# Shaping an antibody around a ferredoxin's glutamate

A glutamate projected from a helix of the target, a ferredoxin family protein, into the meeting point of an antibody's two variable domains. Both offered it hydrogen bonds, while the greasy side chains around it met the antibody's aromatic rings and leucines.

The target sequence: MKIYINEEFCSGCGICIEFCPKKILIPSSSLSKKGVFPPMVNKIEECTECKICELYCSDFAIAVEGDNHE

The starting antibody Fv: VH: EVQLVESGGGLVKPGGSLRLSCAASGFTFSNNLMNWVRQAPGKGLEWVGRILGRGKSAPTDYAAPVKGRFTISRDDSKNTLYLQMNSLKSEDTAVYYCTTNIWNYRTGGTPYYWGQGTLVTVSS VL: QSVLTQPPSVSGAPGQRVTISCTGSSSNIGAGWNVYWYQQLPGTAPKLIIYGDDYRRSGVPDRFSASKSGPSASLAITGLQAEDEADYYCQSYEFDGILLTVFGTGTKVTVL

Computed backbone of the complex, before any changes:
Amino acid sequence: MKIYINEEFCSGCGICIEFCPKKILIPSSSLSKKGVFPPMVNKIEECTECKICELYCSDFAIAVEGDNHE
Amino acid sequence: EVQLVESGGGLVKPGGSLRLSCAASGFTFSNNLMNWVRQAPGKGLEWVGRILGRGKSAPTDYAAPVKGRFTISRDDSKNTLYLQMNSLKSEDTAVYYCTTNIWNYRTGGTPYYWGQGTLVTVSS
Amino acid sequence: QSVLTQPPSVSGAPGQRVTISCTGSSSNIGAGWNVYWYQQLPGTAPKLIIYGDDYRRSGVPDRFSASKSGPSASLAITGLQAEDEADYYCQSYEFDGILLTVFGTGTKVTVL
């Protein structure tokens, strides 16, 4: 399971952090080039691949890739 | 200081239409998801719908009772949220609130801010 | 769509402790989403008092606290004061093709 975050696209709204039921995403500790705190991944092993974070990101800055790749 | 001010409420007959506005200030409006929540007189809070940040084509979600009749839109140049209400029913009588949740990096949470509300009465 | 169940009313004398339950399910609070608490004084808009399960909003007295366990949450008010007489609502989320915002049924707190 991987979650990809493009900090250059992220506007720092925090919606992906708020809407993650397993709290996989947490705020970064430092500012991005855009002057915001993007999400970073925590506890990836608890991710259920629900893709709610991807669905609700208006910036298209986050993508979820499952382990099912062959 | 975050401020949300609703307007446009009033009396309307069943089957009629009404457009509500919510003027926002004190935060970056274009980044933020906005909600409409309503409260019928003497009743509890009911979520109406939301609109995501960014652009005129921002995605929207609606509660089942209003889907197909209500439309949420936003004008980021005016910092204004709208609720277009069509085919109004007596069940739509309520105070309508706009709300936003603004991420607070210091606490890691997302506190909600509310306007004062505007009353819509649907009655013959 | 699910609702979060709260007792219709609770009461206490000044200085006492009251608790308000907020019972959800595995589809909402039990799935892990944050719980919010609102105070609504008569004739006013709701005011956020607790967010992120247990964080007090700035300016809210520390006699307000909240907790979450499984599909349920609880708000506690200690040192009950006359000004605490209000309606209280919990709030969380539930996913059903879209992310729904779900509110509790509301609890009236009466100070005796």
């Amino acid at each position: 399971m991987k979650i990809y975050i493009n900090e250059e696209f992220c506007s720092g709204c925090g919606i992906c952090i708020e809407f993650c039921p397993k709290k996989i995403l947490i705020p970064s500790s430092s500012l991005s080039k855009k002057g915001v705190f993007p999400p970073m991944v925590n506890k990836i092993e608890e991710c259920t691949e629900c893709k709610i974070c991807e669905l609700y990101c208006s910036d298209f800055a986050i993508a979820v890739e499952g382990d099912n790749h062959e | 200081e975050v401020q949300l001010v609703e307007s446009g409420g009033g009396l309307v007959k069943p089957g009629g239409s009404l457009r509500l506005s919510c003027a926002a200030s004190g935060f970056t409006f274009s980044n933020n998801l906005m909600n409409w929540v309503r409260q019928a007189p003497g009743k509890g809070l009911e979520w109406v719908g939301r609109i995501l940040g960014r652009g005129k084509s921002a995605p929207t979600d609606y509660a089942a009772p209003v889907k197909g009749r209500f439309t949420i839109s936003r004008d980021d140049s005016k910092n204004t949220l709208y609720l277009q209400m069509n085919s109004l029913k007596s069940e739509d009588t309520a105070v309508y609130y706009c709300t936003t949740n603004i991420w607070n990096y210091r606490t890691g949470g997302t506190p909600y801010y509310w306007g004062q509300g505007t009353l819509v009465t649907v009655s013959s | 769509q699910s609702v979060l169940t709260q007792p219709p009313s609770v009461s206490g004398a000044p200085g006492q402790r009251v608790t308000i339950s907020c019972t959800g399910s595995s589809s909402n609070i039990g799935a892990g989403w944050n719980v919010y608490w609102y105070q609504q004084l008569p004739g006013t808009a709701p005011k956020l008092i607790i967010y992120g399960d247990d964080y007090r909003r700035s300016g809210v007295p520390d006699r307000f606290s909240a907790s979450k366990s499984g599909p349920s949450a609880s708000l506690a008010i200690t040192g009950l004061q006359a000004e605490d007489e209000a309606d209280y609502y919990c709030q969380s989320y539930e996913f059903d093709g879209i992310l729904l915002t779900v509110f509790g049924t509301g609890t009236k707190v009466t100070v005796l």

That glutamate was the target's E18. Antibody residues are marked VH or VL and numbered sequentially along each chain, and unmarked residues belong to the target. Every structure and change in binding here was computed, with nothing measured. Each trial modified the parent sequence, meaning the best design up to that point.

## CDR-L1 and CDR-H2

The first trial, VL G32Q, had a strongly unfavorable predicted effect on binding. In CDR-L1, the glycine's backbone had hydrogen-bonded to the target's K23, but the glutamine variant could not be placed reliably on the target. Glutamine has the same backbone groups, so the loop may have needed glycine's flexibility or small size.

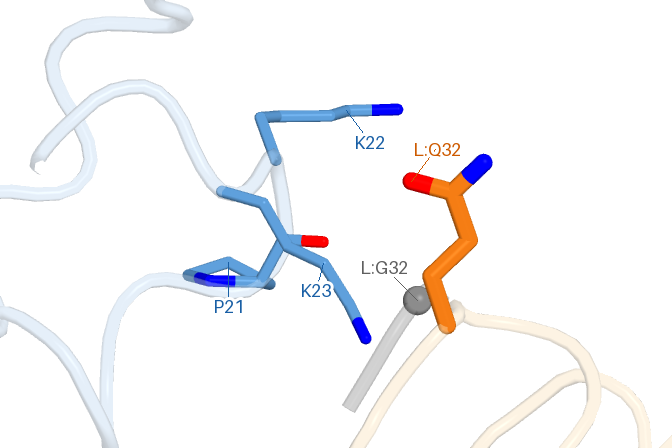
VL G32Q near the target's P21, K22 and K23, with the old side chain in gray, the new one in orange and target residues in blue. Each close-up shows one of several predicted models, with close polar atoms joined by dashes; some don't hold up in repeat predictions, and the text doesn't count them.

Next door, the VL W33T variant was predicted to bind far more weakly than the parent sequence. The tryptophan had rested against F19, P21 and I52 and hydrogen-bonded to the F19 backbone. With threonine, no dependable binding arrangement emerged. An indole combines a broad nonpolar face with a hydrogen-bond donor, and threonine was probably too short to stand in for either.

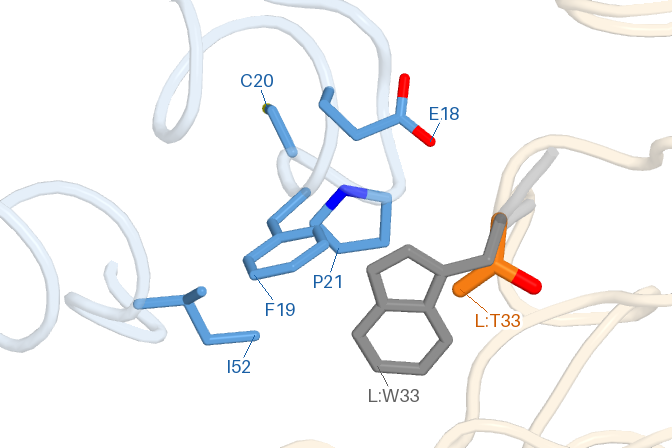
VL W33T with the target's E18, F19, C20, P21 and I52.

In CDR-H2, the modelled effect of VH L52Y was sharply negative. Leucine had touched Y56, and tyrosine reached both Y56 and F19, but the framework residue VH D61 lost its packing against Y56. The rigid ring may have crowded an existing fit, costing more than its added contact was worth.

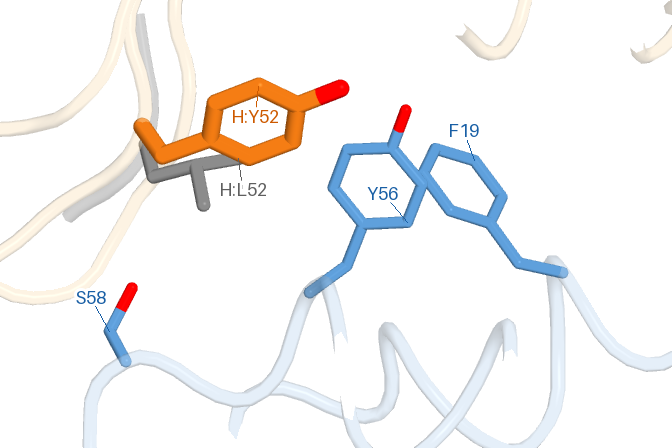
VH L52Y beside the target's F19, Y56 and S58.

Back in CDR-L1, VL A31Y left predicted affinity about as it was. Alanine had only grazed P21 and K22, whereas tyrosine lay against both and gained a hydrogen bond from its backbone to K22. These contacts did not explain the flat result, and the parent sequence stayed.

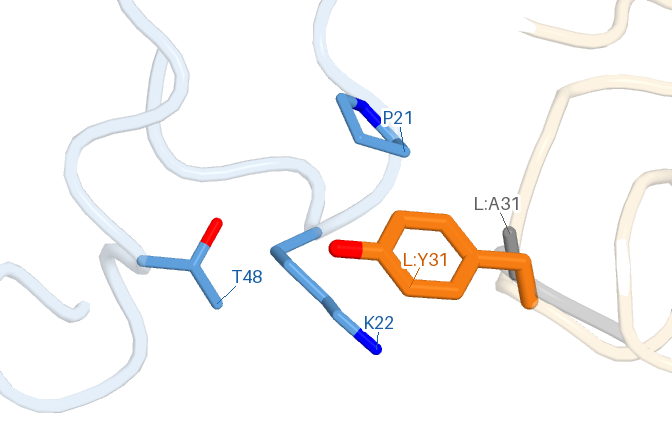
VL A31Y near the target's P21, K22 and T48.

With VL W33S, computed affinity worsened greatly. As with threonine, the complex became too uncertain to interpret. A small hydroxyl side chain seemed a poor substitute for a ring spanning F19, P21 and I52.

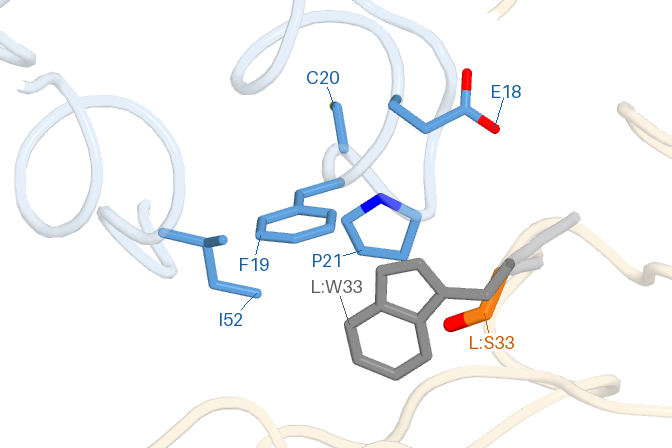
VL W33S with the target's E18, F19, C20, P21 and I52.

For the combination of VH G53S, VH A58S and VL W33A, expected affinity fell steeply. Previously, the VH G53 backbone had hydrogen-bonded to the target's S58, while VH A58 had no lasting contact. The variant gave no trustworthy geometry. Losing the tryptophan was a plausible cause, given the earlier trials, but the three mutations could not be separated.

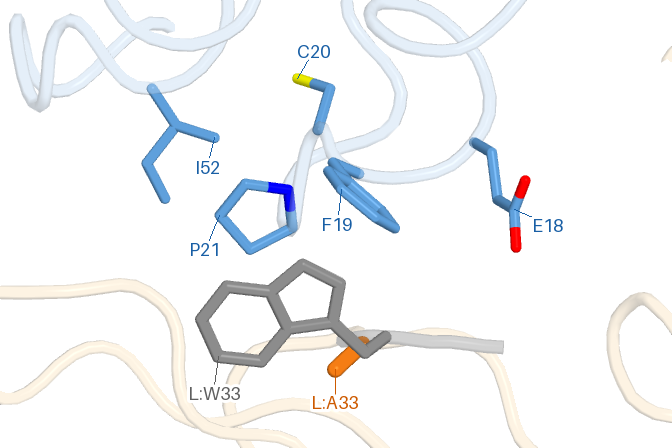
VL W33A with the target's E18, F19, C20, P21 and I52.

## The light chain around I52

VL F95L, in CDR-L3, was unfavorable for predicted binding. Leucine still met the target's I52, as phenylalanine had, and elsewhere VH N101 gained a hydrogen bond to E18 and VL N34 one to its backbone. Those gains did not prevent the decline, which suggested that the flat ring fitted this surface better.

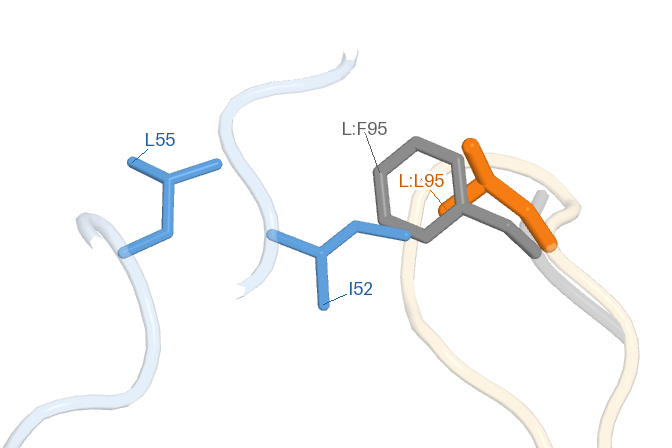
VL F95L beside the target's I52 and L55.

The VL F95V variant bound much more weakly than the parent sequence in the model. Valine scarcely reached I52, so shortening the side chain further probably gave up useful hydrophobic burial.

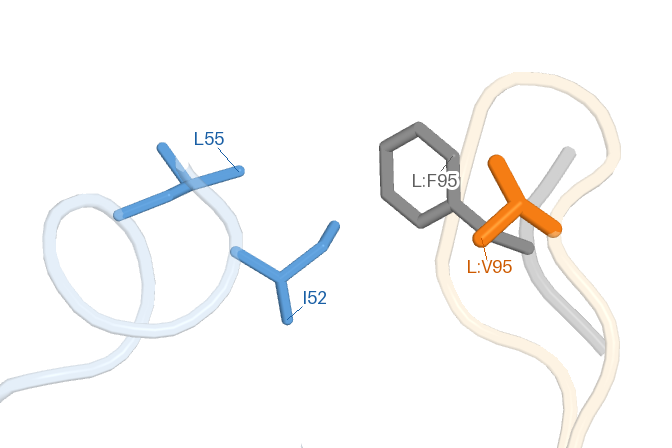
VL F95V beside the target's I52 and L55.

The predicted effect of VL W33E was strongly negative. Once again, the antibody had no well-defined placement without the indole. Glutamate would bring a charge to a largely nonpolar patch and could not donate a hydrogen bond to the F19 backbone, although the neutral replacements suggested that losing the ring was damaging enough.

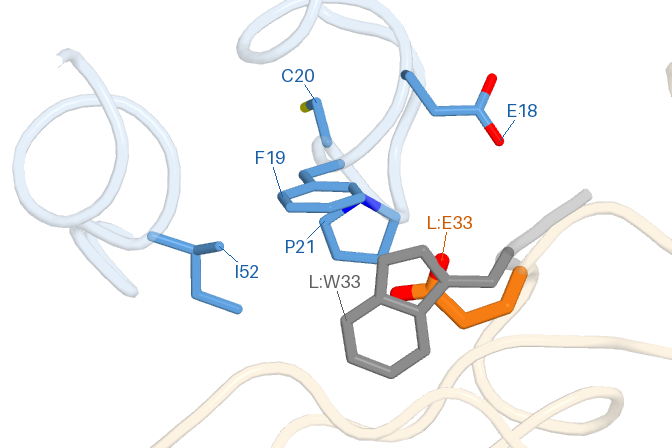
VL W33E, laid onto the earlier design's pose, with the target's E18, F19, C20, P21 and I52.

## The third loops of both chains

Together, VH Y105F, VL A31N and VL Y93F left computed affinity essentially unchanged. VH F105 kept the tyrosine's contact with F37. VL N31 hydrogen-bonded to K22 through both backbone and side chain, where alanine had hardly touched. VL F93 stayed against E18 and F19 but lost the hydroxyl's bond to E18. That hydroxyl looked dispensable here, though gains and losses could have cancelled. None of the three was kept.

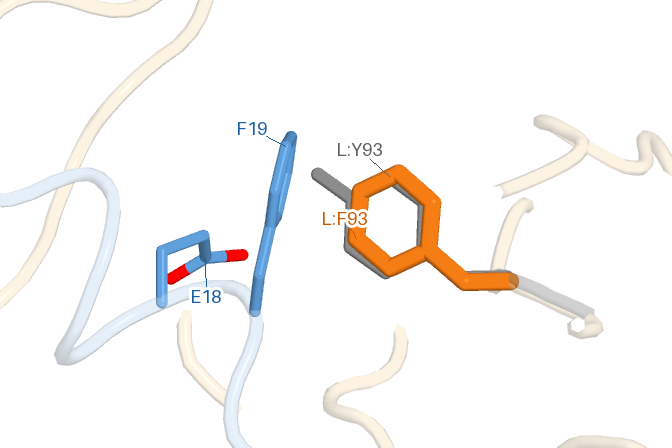
VL Y93F against the target's E18 and F19.

With VH P111I, predicted affinity improved, and the variant became the parent sequence. Neither proline nor isoleucine made steady contact with the target, so the contacts offered no explanation. Releasing proline's backbone constraint may have helped CDR-H3 settle.

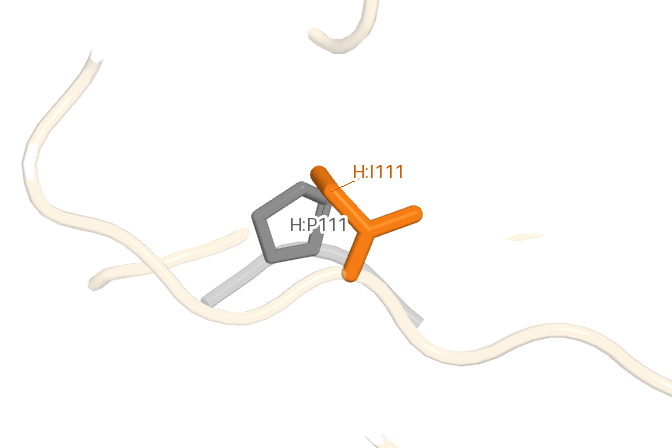
VH P111I, with no target residue close enough to be drawn.

For VL Y93S, modelled affinity fell far below that of the new parent sequence. Tyrosine had covered E18 and F19 and hydrogen-bonded to E18, whereas serine merely brushed F19. VH L33 also lost contact with F19, although VL F95 picked up L55. Set beside the phenylalanine variant, this suggested that the ring mattered more than the hydroxyl.

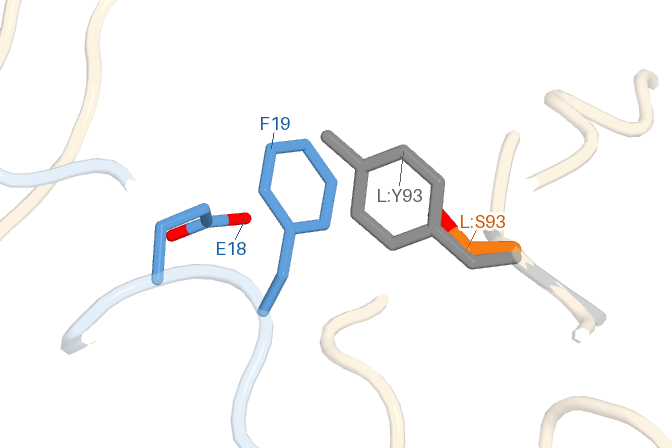
VL Y93S near the target's E18 and F19.

VH Y105L had no appreciable predicted effect on binding and was not retained. Leucine took over the contact with F37, so this spot appeared to accept a nonpolar side chain with or without a ring.

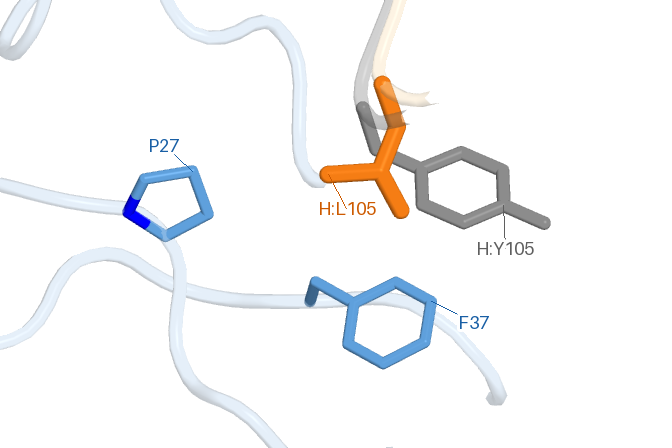
VH Y105L near the target's P27 and F37.

The VL F95I variant was predicted to bind far more weakly than the parent sequence. Isoleucine still touched I52, but VL W33 lost its hydrogen bond to the F19 backbone. All three aliphatic replacements had fallen short of phenylalanine, and isoleucine and valine, which branch next to the backbone, cost the most. Shape seemed to count as well as hydrophobicity.

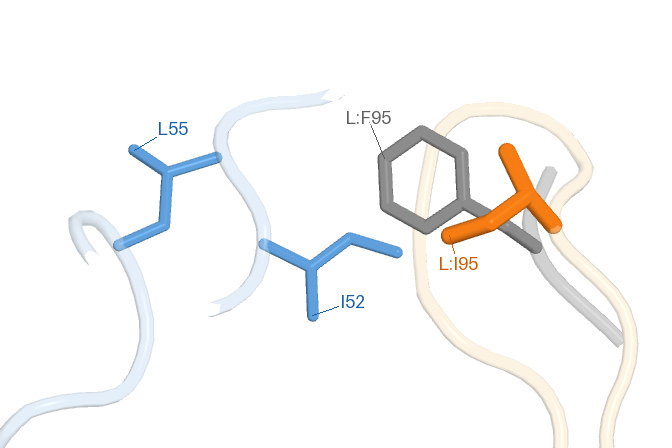
VL F95I beside the target's I52 and L55.

## The heavy chain from E18 to D59

The combined effect of VH L52M, VH W103F and VH Y112H on computed binding was positive, and all three were carried forward. Methionine kept leucine's contact with Y56 and added I15, perhaps because a flexible chain could fit where tyrosine's ring had not. Phenylalanine covered the same C13, G14, I17 and P27 as tryptophan. Histidine hydrogen-bonded to E18, where the old tyrosine had made no stable contact.

The partners of E18 also shifted: VH N101 gained a hydrogen bond to it, while VH T110 and VL N34 lost theirs. VL F95 reached L55 as well. No single mutation could be credited with the gain.

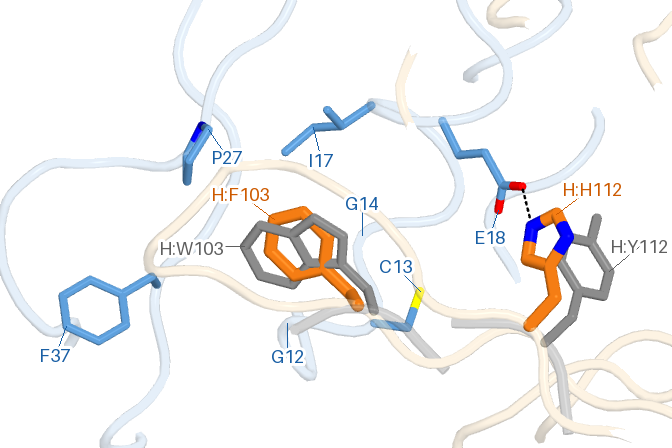
VH W103F and VH Y112H with the target's G12, C13, G14, I17, E18, P27 and F37.

VH R54K left expected affinity where it was, and arginine stayed. Both side chains formed a salt bridge with the target's D59, so either positive group appeared to serve.

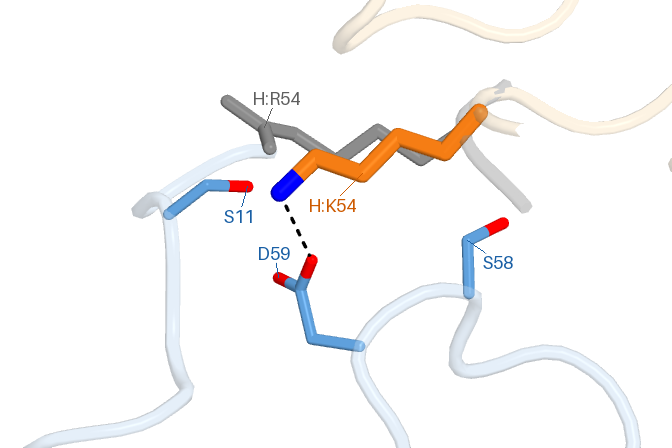
VH R54K near the target's S11, S58 and D59.

With VH G53L, predicted affinity improved, and the mutation was kept. Leucine preserved the glycine's backbone hydrogen bond to S58 while settling against C13, I15 and S58. VH N31 gained hydrogen bonds to the side chain and backbone of S11, and VH R50 came into contact with F19. The leucine probably filled vacant space beside a nonpolar surface without disrupting the backbone interaction.

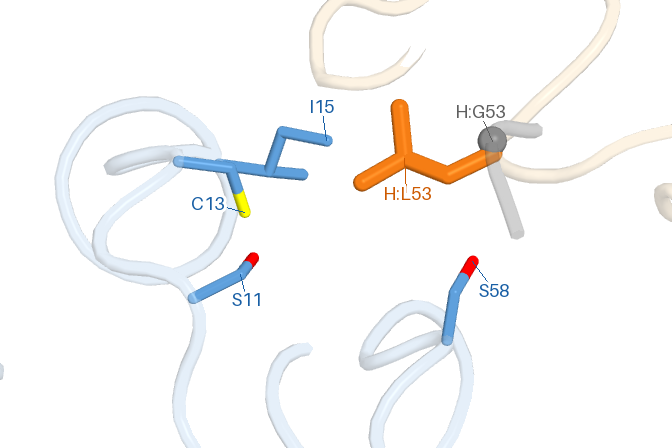
VH G53L with the target's S11, C13, I15 and S58.

## The interface as a whole

That variant was the best overall, with a confidently modelled interface and far better predicted binding than the start. It carried VH L52M, G53L, W103F, P111I and Y112H, with VL unchanged.

The final sequence: VH: EVQLVESGGGLVKPGGSLRLSCAASGFTFSNNLMNWVRQAPGKGLEWVGRIMLRGKSAPTDYAAPVKGRFTISRDDSKNTLYLQMNSLKSEDTAVYYCTTNIFNYRTGGTIHYWGQGTLVTVSS VL: QSVLTQPPSVSGAPGQRVTISCTGSSSNIGAGWNVYWYQQLPGTAPKLIIYGDDYRRSGVPDRFSASKSGPSASLAITGLQAEDEADYYCQSYEFDGILLTVFGTGTKVTVL

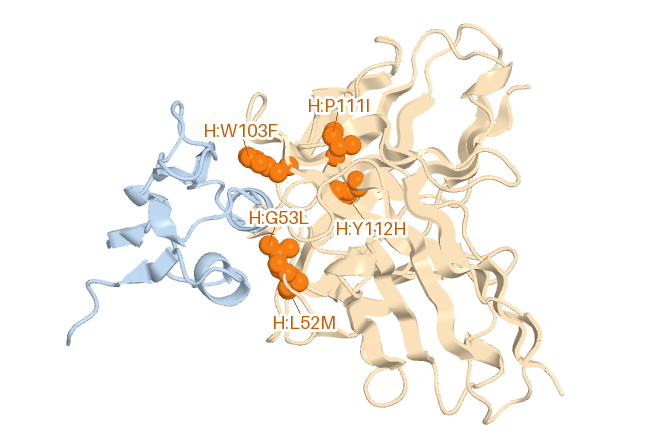
The whole final complex, with the target in pale blue, the antibody in pale orange and side chains that differ from the start as orange spheres.

The predictions favored an aromatic cover over the target's F19, P21 and I52: tryptophan at VL 33, a ring at VL 93 and phenylalanine at VL 95. Glycine was preferred to glutamine at VL 32, beside K23. In the best model, E18 was surrounded by hydrogen-bond donors, namely VH N101, VH H112, VL Y36 and VL Y93.

On the heavy-chain side, the models favored nonpolar side chains around C13, I15 and Y56, with leucine at VH 53 and, as part of a combination, methionine at VH 52 and phenylalanine at VH 103. Isoleucine was preferred to proline at VH 111, without direct contact. Either arginine or lysine at VH 54 suited D59, and VH 105 and VL 31 tolerated variety.

The predictions argued against trading those light-chain rings for smaller or charged side chains, and against tyrosine at VH 52. Added contacts alone did not guarantee a predicted gain, particularly when they came at the expense of an existing fit.